A surface of mixed charges is hard to recognize, because a binder must replace the water around acids and bases alike while finding what nonpolar area it can. The site studied here, on a DUF2116 family Zn-ribbon domain-containing protein from Flavobacteriales, posed this problem to an antibody Fv: arginines, carboxylates and a few aromatic rings lay together across helices, strands and loops.

Target: MEQLNCKNCNEPLSGRVDKRFCDDHCRNAYHNDSRRARSAQKRTVQVHLSRNYRILSALRARGVREVHEEYLRGQGFDDRFCTERSQENTTIVFDLMLERRDNFSFRLLGRQN

Starting Fv: VH: QVQLQQSGAELVRPGTSVKISCKASGYTFTKYDMGWVKQRPGHGLEWIGDIDPENGETNYNEKFKGKATLTADTSSSTAYMQLSSLTSEDSAVYFCATFSFGFRYWGQGTTLTVSS VL: DIQMTQSSSSFSVSLGDRTTITCKASEDILIQIAWFQQKPGNAPRLLISGVSALHTGVPSRFSGSGSGKDYTLSITSLQTEDVATYYCQQLLSNVLTFGGGTKLEIK

Predicted starting complex, target first:
Amino acid sequence: MEQLNCKNCNEPLSGRVDKRFCDDHCRNAYHNDSRRARSAQKRTVQVHLSRNYRILSALRARGVREVHEEYLRGQGFDDRFCTERSQENTTIVFDLMLERRDNFSFRLLGRQN
Amino acid sequence: QVQLQQSGAELVRPGTSVKISCKASGYTFTKYDMGWVKQRPGHGLEWIGDIDPENGETNYNEKFKGKATLTADTSSSTAYMQLSSLTSEDSAVYFCATFSFGFRYWGQGTTLTVSS
Amino acid sequence: DIQMTQSSSSFSVSLGDRTTITCKASEDILIQIAWFQQKPGNAPRLLISGVSALHTGVPSRFSGSGSGKDYTLSITSLQTEDVATYYCQQLLSNVLTFGGGTKLEIK
């Protein structure tokens, strides 16, 4: 009773109730597009993580103990991309930690110090 | 209400030592480092150092290494600064202040006069 | 150490005027700066952390700007209670240095 459509081209399907694609062409195109989309998503996350790590590493190399959020925002730091987040609003990017001190500032630490 | 209450004014002789206290209330004492600042009459502000009260770690201005010693007692929520081998150059007002990207909350200041 | 220079040691200004106080660092401080107000007999008071973030309870007539080595504190519509000495402080290095201060007086 329910109309089934091809997952790739969205054309109506006929035949078996478990059919998902019109033909082998549609099935192959769908899987290739899905693979490229997943790879692009991974690269996007990797780019943001690398940027975040480089920003924090440069600050630590200069001996910065605390950093204002205005600086992080201006450098393009995106706290959505981290390797770990603790229960106390601490963002961890590999071996570096940002611990929020107040509304505007963070303490920059090495992990497990 | 964050409050830092410092010990009272001191009049001392050269060559002696003094210990200034800074009692904190209105916040969790270990949440912020405690900094110390010197101000001489007609001079600006000078950072002495700070202490992390949780683990006792200190940072000192090189100018004050050997002059100032910073400690903290978490059981009494009190930070201390000891100044040793006092000279007339140490006559100043000394402030404690909570450190979190600068100095947010300040004690009232302690006037030290070193006089022979 | 990073030197913080406030070019004027004092200003005389009229009530209601706009005034600016400048601070120059000896090197780029990556906007790691703070501004303080101190009235005679009192402890300093934090006004601005970073370039522009007003501390709680600071009137909106105070504002900040700057980047690199050059930073400015501005006061619009000067009030009598704004008579004070103003300090900048760099927070980039391990040695936290203050500017020499700028005293603001009423004409």

All structures and outcomes were computed, with each variant judged by its predicted interface and never by experiment. Binder residues are marked HC (heavy chain) or LC (light chain), unmarked residues belong to the target, and numbering is sequential along each chain.

In the starting design, which served as the first lead, HC Asp50 formed a salt bridge with Arg65, while HC Asp33 and HC Asp52 paired with Arg107. HC Phe101 lay across the target's strands, and CDR-L2 hydrogen-bonded to Glu70.

## Variant 1: HC 99 and LC 54

Swapping HC Phe99 to Leu and LC Leu54 to Phe weakened the modelled interaction. HC Phe99, in CDR-H3, had rested against Arg65, and LC Leu54, in CDR-L2, had grazed Phe104. The variant could not be placed reliably on the target, and this result alone could not separate the swaps.

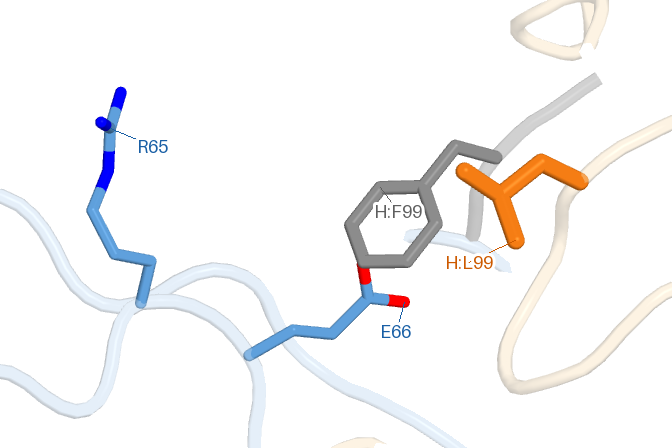
HC Phe99 to Leu near Arg65 and Glu66, with the old side chain gray, the new one orange and target residues blue. Dashes in these pictures mark polar contacts in a single prediction; some don't hold up in repeat predictions, and the text doesn't count them.

## Variant 2: HC 99

HC Phe99 to Leu alone scored level with the current lead and was not kept. The smaller side chain only brushed Arg65, LC Asn94 gained a hydrogen bond to that arginine, and HC Asp52 lost its salt bridge to Arg107. The previous decline therefore probably involved LC Phe54, by itself or in combination.

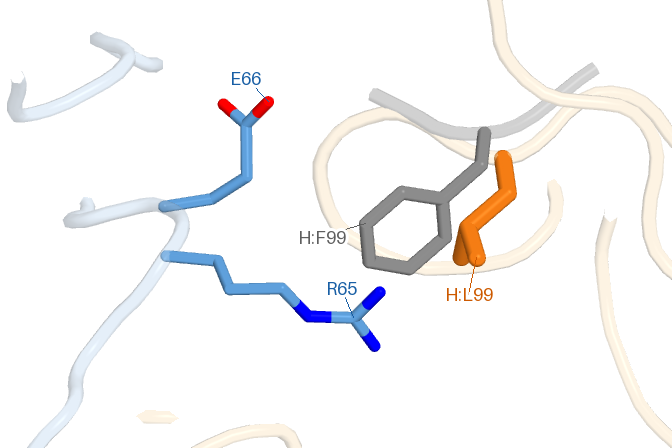
HC Phe99 to Leu beside Arg65 and Glu66.

## Variant 3: LC 50

With LC Gly50 to Asn, the design scored far below the current lead. This CDR-L2 glycine had lightly touched His68 and Glu70, and its replacement left no dependable binding geometry. There may have been too little room for a side chain.

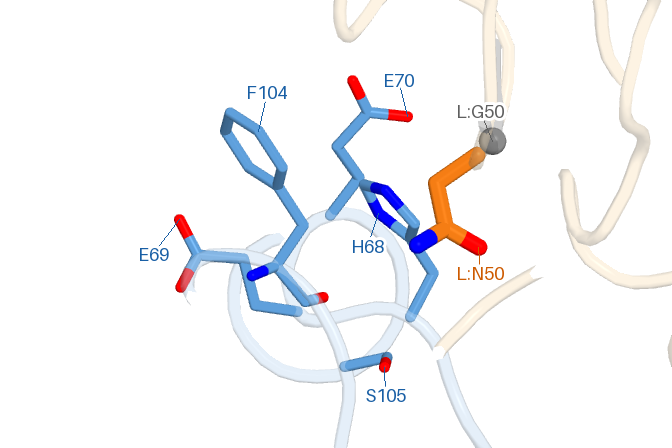
LC Gly50 to Asn, laid onto the earlier pose, near His68, Glu70 and Phe104.

## Variant 4: HC 59

The modelled interaction became much weaker on swapping HC Asn59 to Asp in CDR-H2. The amide had lain against Arg65, so a carboxylate might have seemed a natural partner, yet no convincing complex emerged. HC Asp50 already paired with that arginine, and another acid nearby may have brought more repulsion and desolvation cost than attraction.

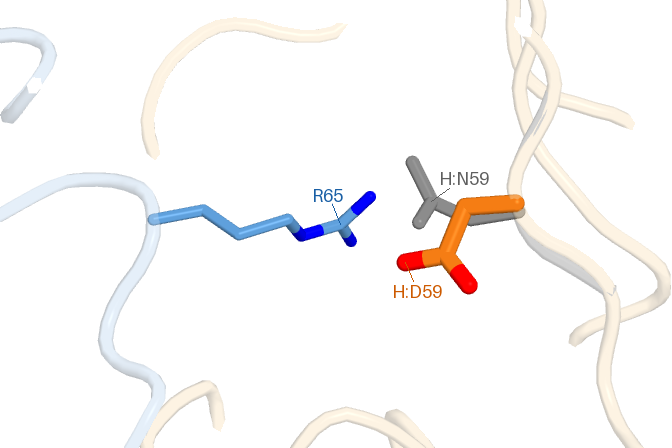
HC Asn59 to Asp, laid onto the earlier pose, beside Arg65.

## Variant 5: LC 53

LC Ala53 to Ser strengthened the modelled interaction, and this variant became the current lead. The CDR-L2 residue kept its backbone hydrogen bond to Glu70 and its packing against Phe104, while the new hydroxyl also bonded to Glu70. The gain plausibly came from offering the carboxylate a donor with very little added bulk.

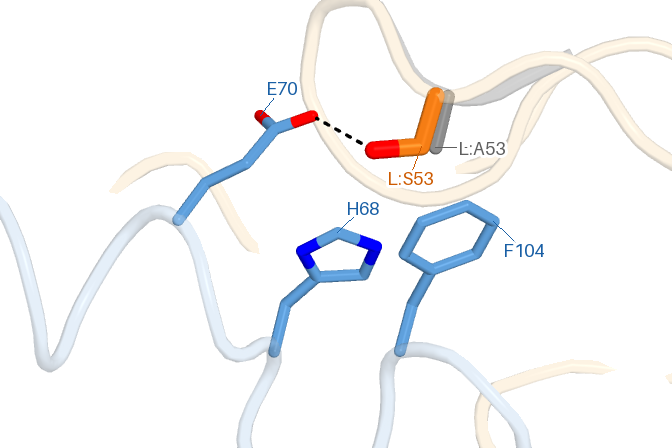
LC Ala53 to Ser with His68, Glu70 and Phe104.

## Variant 6: LC 92

The swap of LC Leu92 to Val in CDR-L3 scored above the current lead and was carried forward. Leucine had skimmed Arg62, Gly63 and Val64, whereas valine settled against Arg62. The shorter, branched side chain may have fitted there better, although HC Phe99 lost its packing with Arg65 and HC Phe101 its backbone hydrogen bond to Glu66.

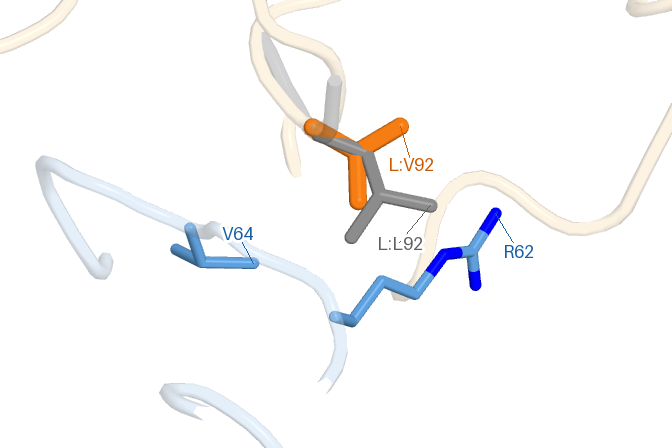
LC Leu92 to Val near Arg62 and Val64.

## Variant 7: HC 101

Changing HC Phe101 to Leu in CDR-H3 gave a weaker modelled interaction. Leucine still reached Glu66, Val67, His68 and Ser105 and restored the backbone bond to Glu66, but a salt bridge from HC Asp33 to Arg101 disappeared. A flat ring probably covered these strands better than a branched aliphatic group.

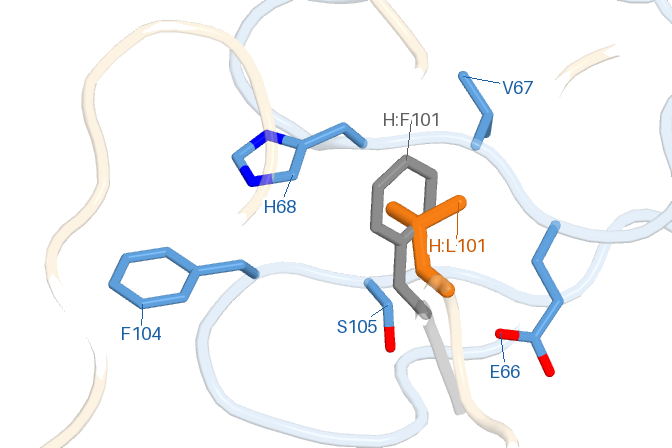
HC Phe101 to Leu with Glu66, Val67, His68 and Ser105.

## Variant 8: LC 53 and LC 94

Together, LC Ser53 to Met and LC Asn94 to Val scored below the current lead. Methionine lay against His68 and Phe104 but gave up hydrogen bonding to Glu70. In CDR-L3, valine packed against Arg65, which asparagine had only grazed, while HC Asn59 lost that contact. The missing Glu70 bonds were a plausible cause, though neither swap was isolated.

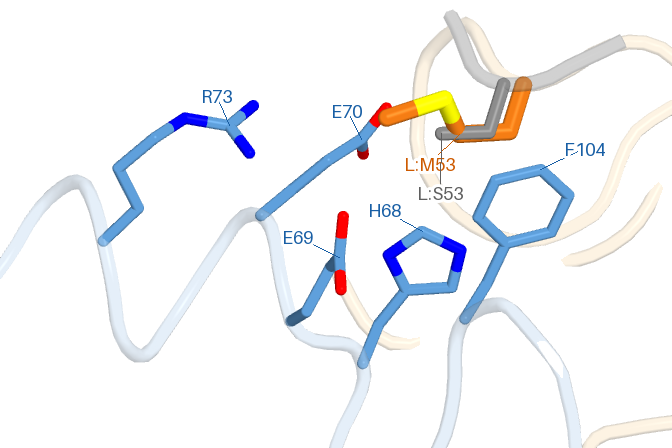
LC Ser53 to Met near His68, Glu70 and Phe104.

## Variant 9: LC 50

LC Gly50 to Ala made the modelled interaction far weaker. As with asparagine, no reliable pose was found. That even a methyl group was so costly suggested that the approach to His68 and Glu70 needed either glycine's small size or its unusual backbone freedom.

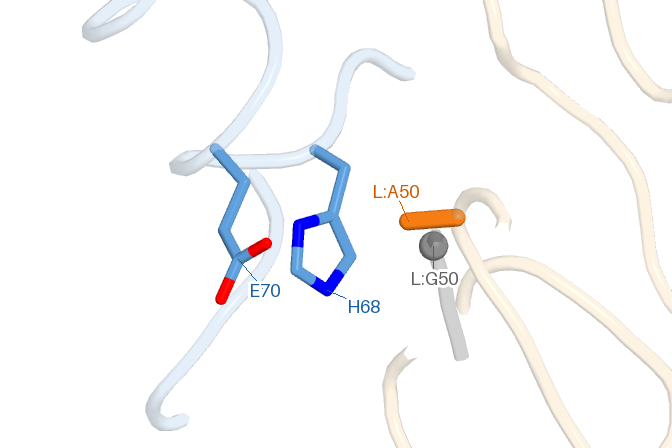
LC Gly50 to Ala beside His68 and Glu70.

## Variant 10: HC 32

Swapping HC Tyr32 to Phe in CDR-H1 made no appreciable difference, and the current lead stood. Tyrosine had made glancing contact with Arg101 and Asp102, and phenylalanine brushed only Arg101. The hydroxyl apparently contributed little at this stage.

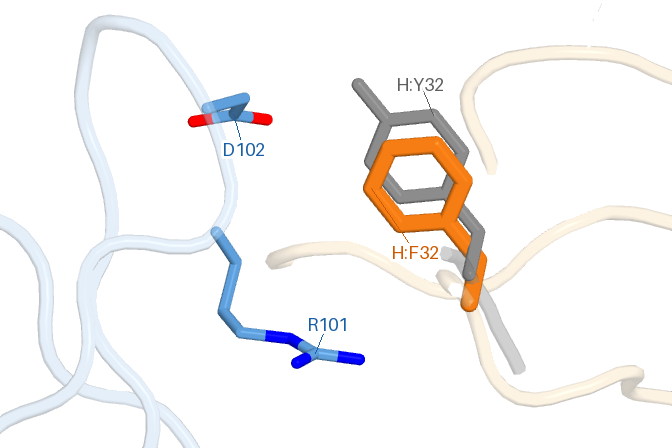
HC Tyr32 to Phe near Arg101 and Asp102.

## Variant 11: LC 30

LC Leu30 to Met scored about even with the current lead and was set aside. This CDR-L1 position extended its packing from Tyr71 to include the helical residues Leu59 and Arg62. Loss of the salt bridge between HC Asp33 and Arg101, or the cost of ordering a flexible side chain, may have offset the wider coverage.

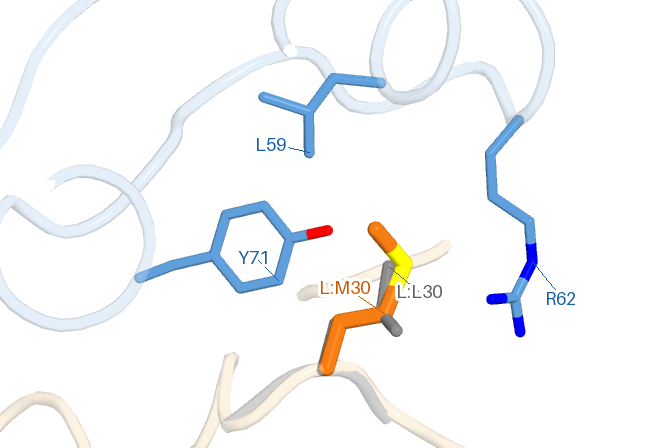
LC Leu30 to Met with Leu59, Arg62 and Tyr71.

## Variant 12: HC 103 and LC 54

Pairing HC Phe103 to Lys with LC Leu54 to Lys made the modelled interaction stronger, and both swaps entered the current lead. HC Phe103 had lacked any persistent target contact, but HC Lys103 lay against Asp102 and formed a backbone hydrogen bond with it. LC Lys54 grazed Phe104, as leucine had.

Elsewhere in CDR-H3, HC Gly102 gained a backbone bond to Asp102, and HC Phe101 gained one to Ser105 along with packing against Phe104. HC Asn59 and LC Gln32 lost their packing with Arg65 and Val67, respectively. The pattern suggested a better seated CDR-H3, although neither lysine could be credited separately.

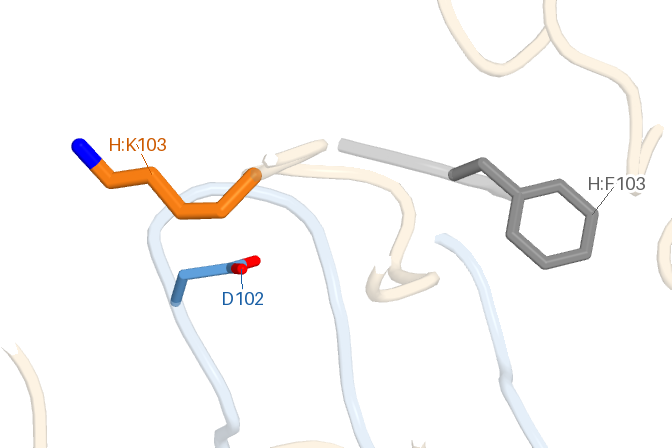
HC Phe103 to Lys beside Asp102, with the old binder laid onto the new pose.

## Variant 13: HC 102 and LC 53

The variant combining HC Gly102 to His and LC Ser53 to Glu scored below the current lead. Histidine traded the backbone bond to Asp102 for packing along Asp102, Asn103 and Phe104, while HC Phe101 lost packing with Phe104 and Ser105. Glutamate reached Arg73 in a salt bridge, but put negative charge beside Glu70 where a hydroxyl had been. Either disturbance could have been responsible.

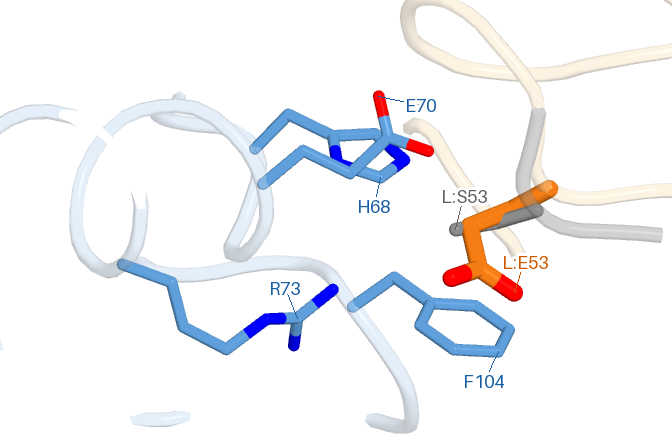
LC Ser53 to Glu among His68, Glu70, Arg73 and Phe104.

## Variant 14: LC 27 and LC 49

A far weaker modelled interaction followed the swaps LC Glu27 to Tyr and LC Ser49 to Trp. In CDR-L1, tyrosine forfeited a salt bridge to Arg62 and found no lasting partner. In the framework, tryptophan replaced serine's hydrogen bonds to His68 with packing against that residue and Asn103 through Ser105. LC Gly50 also lost its backbone bond to His68. Added bulk seemed a poor substitute for these polar links, though each swap's share remained unknown.

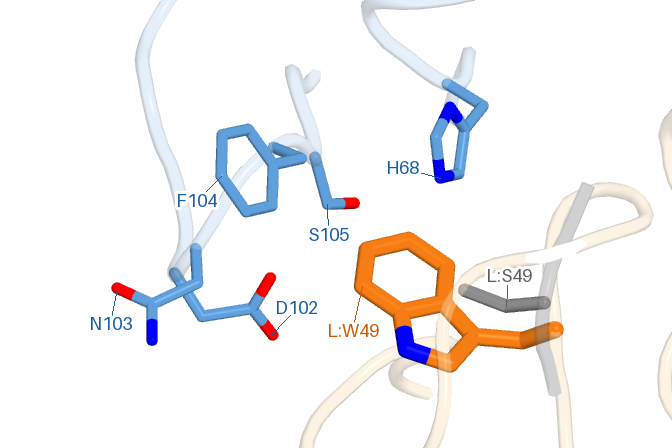
LC Ser49 to Trp near His68, Asn103, Phe104 and Ser105.

## Variant 15: LC 91

LC Leu91 to Glu in CDR-L3 left the modelled interaction essentially unchanged and was not adopted. Both side chains made only marginal contact with Glu66, so the new acid probably stayed distant or solvated enough to escape much repulsion.

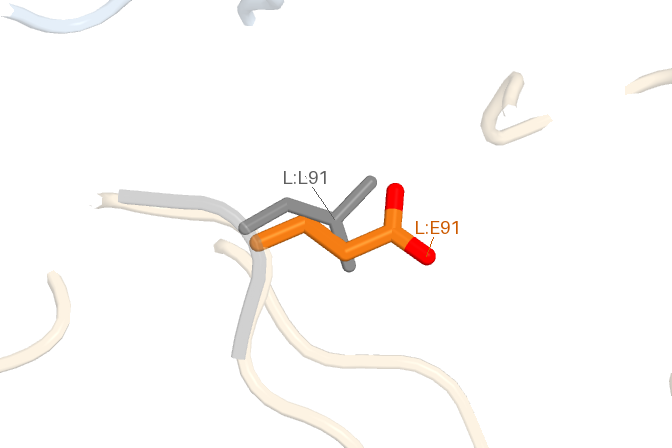
LC Leu91 to Glu, with no target residue near enough to be drawn.

## Variant 16: HC 100

With HC Ser100 to Gly, the design scored on a par with the current lead, which was retained. This CDR-H3 position lost its hydrogen bond to Asp102 and merely brushed Glu66 and Ser105. Either that bond was worth little, or a new one from LC Asn94 to Arg65 compensated.

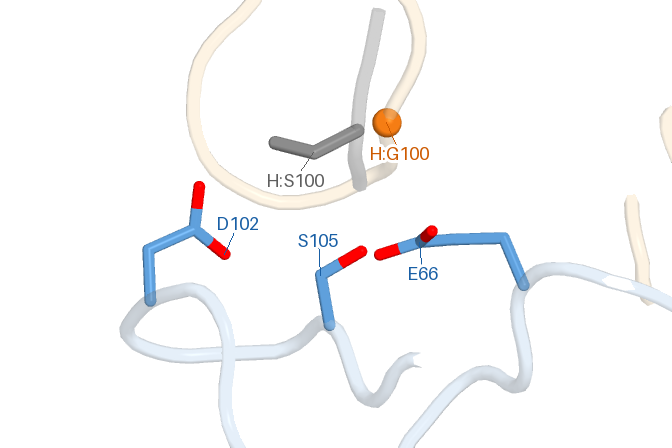
HC Ser100 to Gly near Glu66, Asp102 and Ser105.

## Variant 17: HC 102

The modelled interaction weakened with HC Gly102 to Thr. Threonine packed against Asp102 and hydrogen-bonded to it and to the Phe104 backbone, but glycine's backbone bond to Asp102 was gone. The richer contacts did not explain the decline. Together with the histidine variant, the result hinted that CDR-H3 sat best with glycine here.

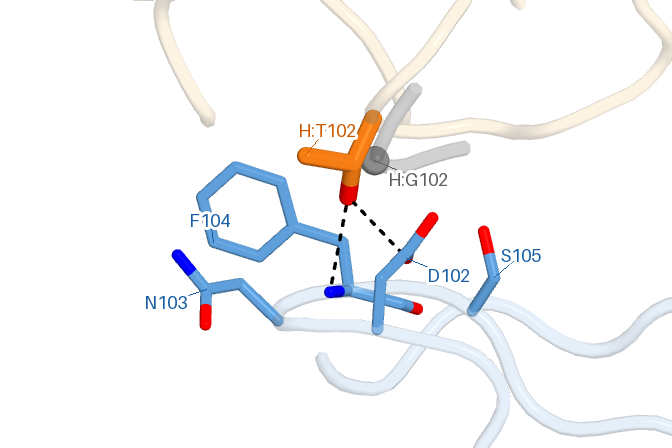
HC Gly102 to Thr with Asp102, Asn103, Phe104 and Ser105.

## Variant 18: LC 51

LC Val51 to Ile scored much like the current lead and was not kept. Either residue bonded to Glu70 through the CDR-L2 backbone, an interaction presumably indifferent to the extra carbon.

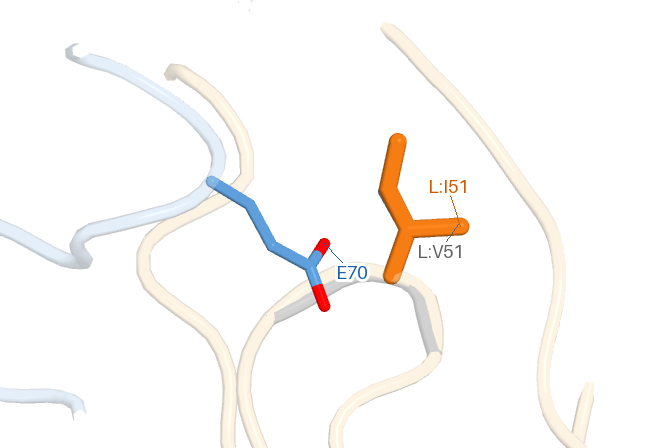
LC Val51 to Ile beside Glu70.

## The resulting design

The best design was variant 12, carrying HC Phe103 to Lys, LC Ala53 to Ser, LC Leu54 to Lys and LC Leu92 to Val. Its interface was confidently predicted, and it scored far above the starting Fv.

Final Fv: VH: QVQLQQSGAELVRPGTSVKISCKASGYTFTKYDMGWVKQRPGHGLEWIGDIDPENGETNYNEKFKGKATLTADTSSSTAYMQLSSLTSEDSAVYFCATFSFGKRYWGQGTTLTVSS VL: DIQMTQSSSSFSVSLGDRTTITCKASEDILIQIAWFQQKPGNAPRLLISGVSSKHTGVPSRFSGSGSGKDYTLSITSLQTEDVATYYCQQLVSNVLTFGGGTKLEIK

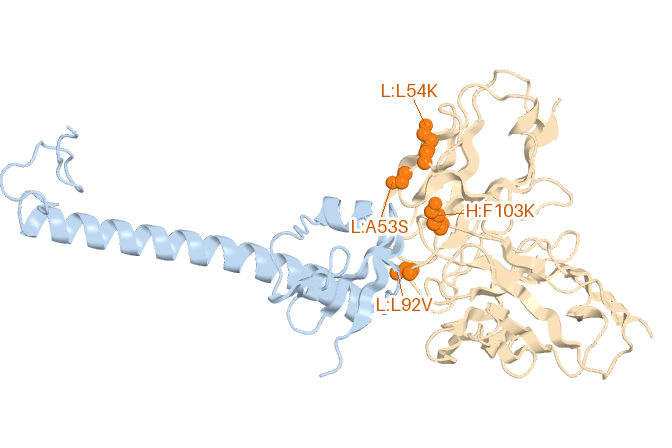
The final complex, with the target pale blue, the binder pale orange and the side chains that differ from the start as orange spheres.

## What the site asked of a binder

The predictions favored close backbone contact made by small residues. Around His68 and Glu70, this meant glycine at LC 50, a small hydrogen-bond donor at LC 53 and probably serine at LC 49. Along Asp102 to Ser105 and the neighboring strand, it meant glycine at HC 102 beside an aromatic ring at HC 101. Lysines at HC 103 and LC 54 were favored as a pair.

Around this core, acids met the target's arginines: HC Asp33 with Arg101, HC Asp50 with Arg65, HC Asp52 with Arg107 and LC Glu27 with Arg62. Compact valine at LC 92 suited Arg62, and nonpolar residues at LC 30 and LC 31 covered Tyr71.

The predictions argued most strongly against adding a side chain at LC 50 or an acid at HC 59, and also against removing the ring at HC 101 or enlarging HC 102. On the less certain evidence of paired swaps, they disfavored bulk at LC 49, long or acidic residues at LC 53 and phenylalanine at LC 54.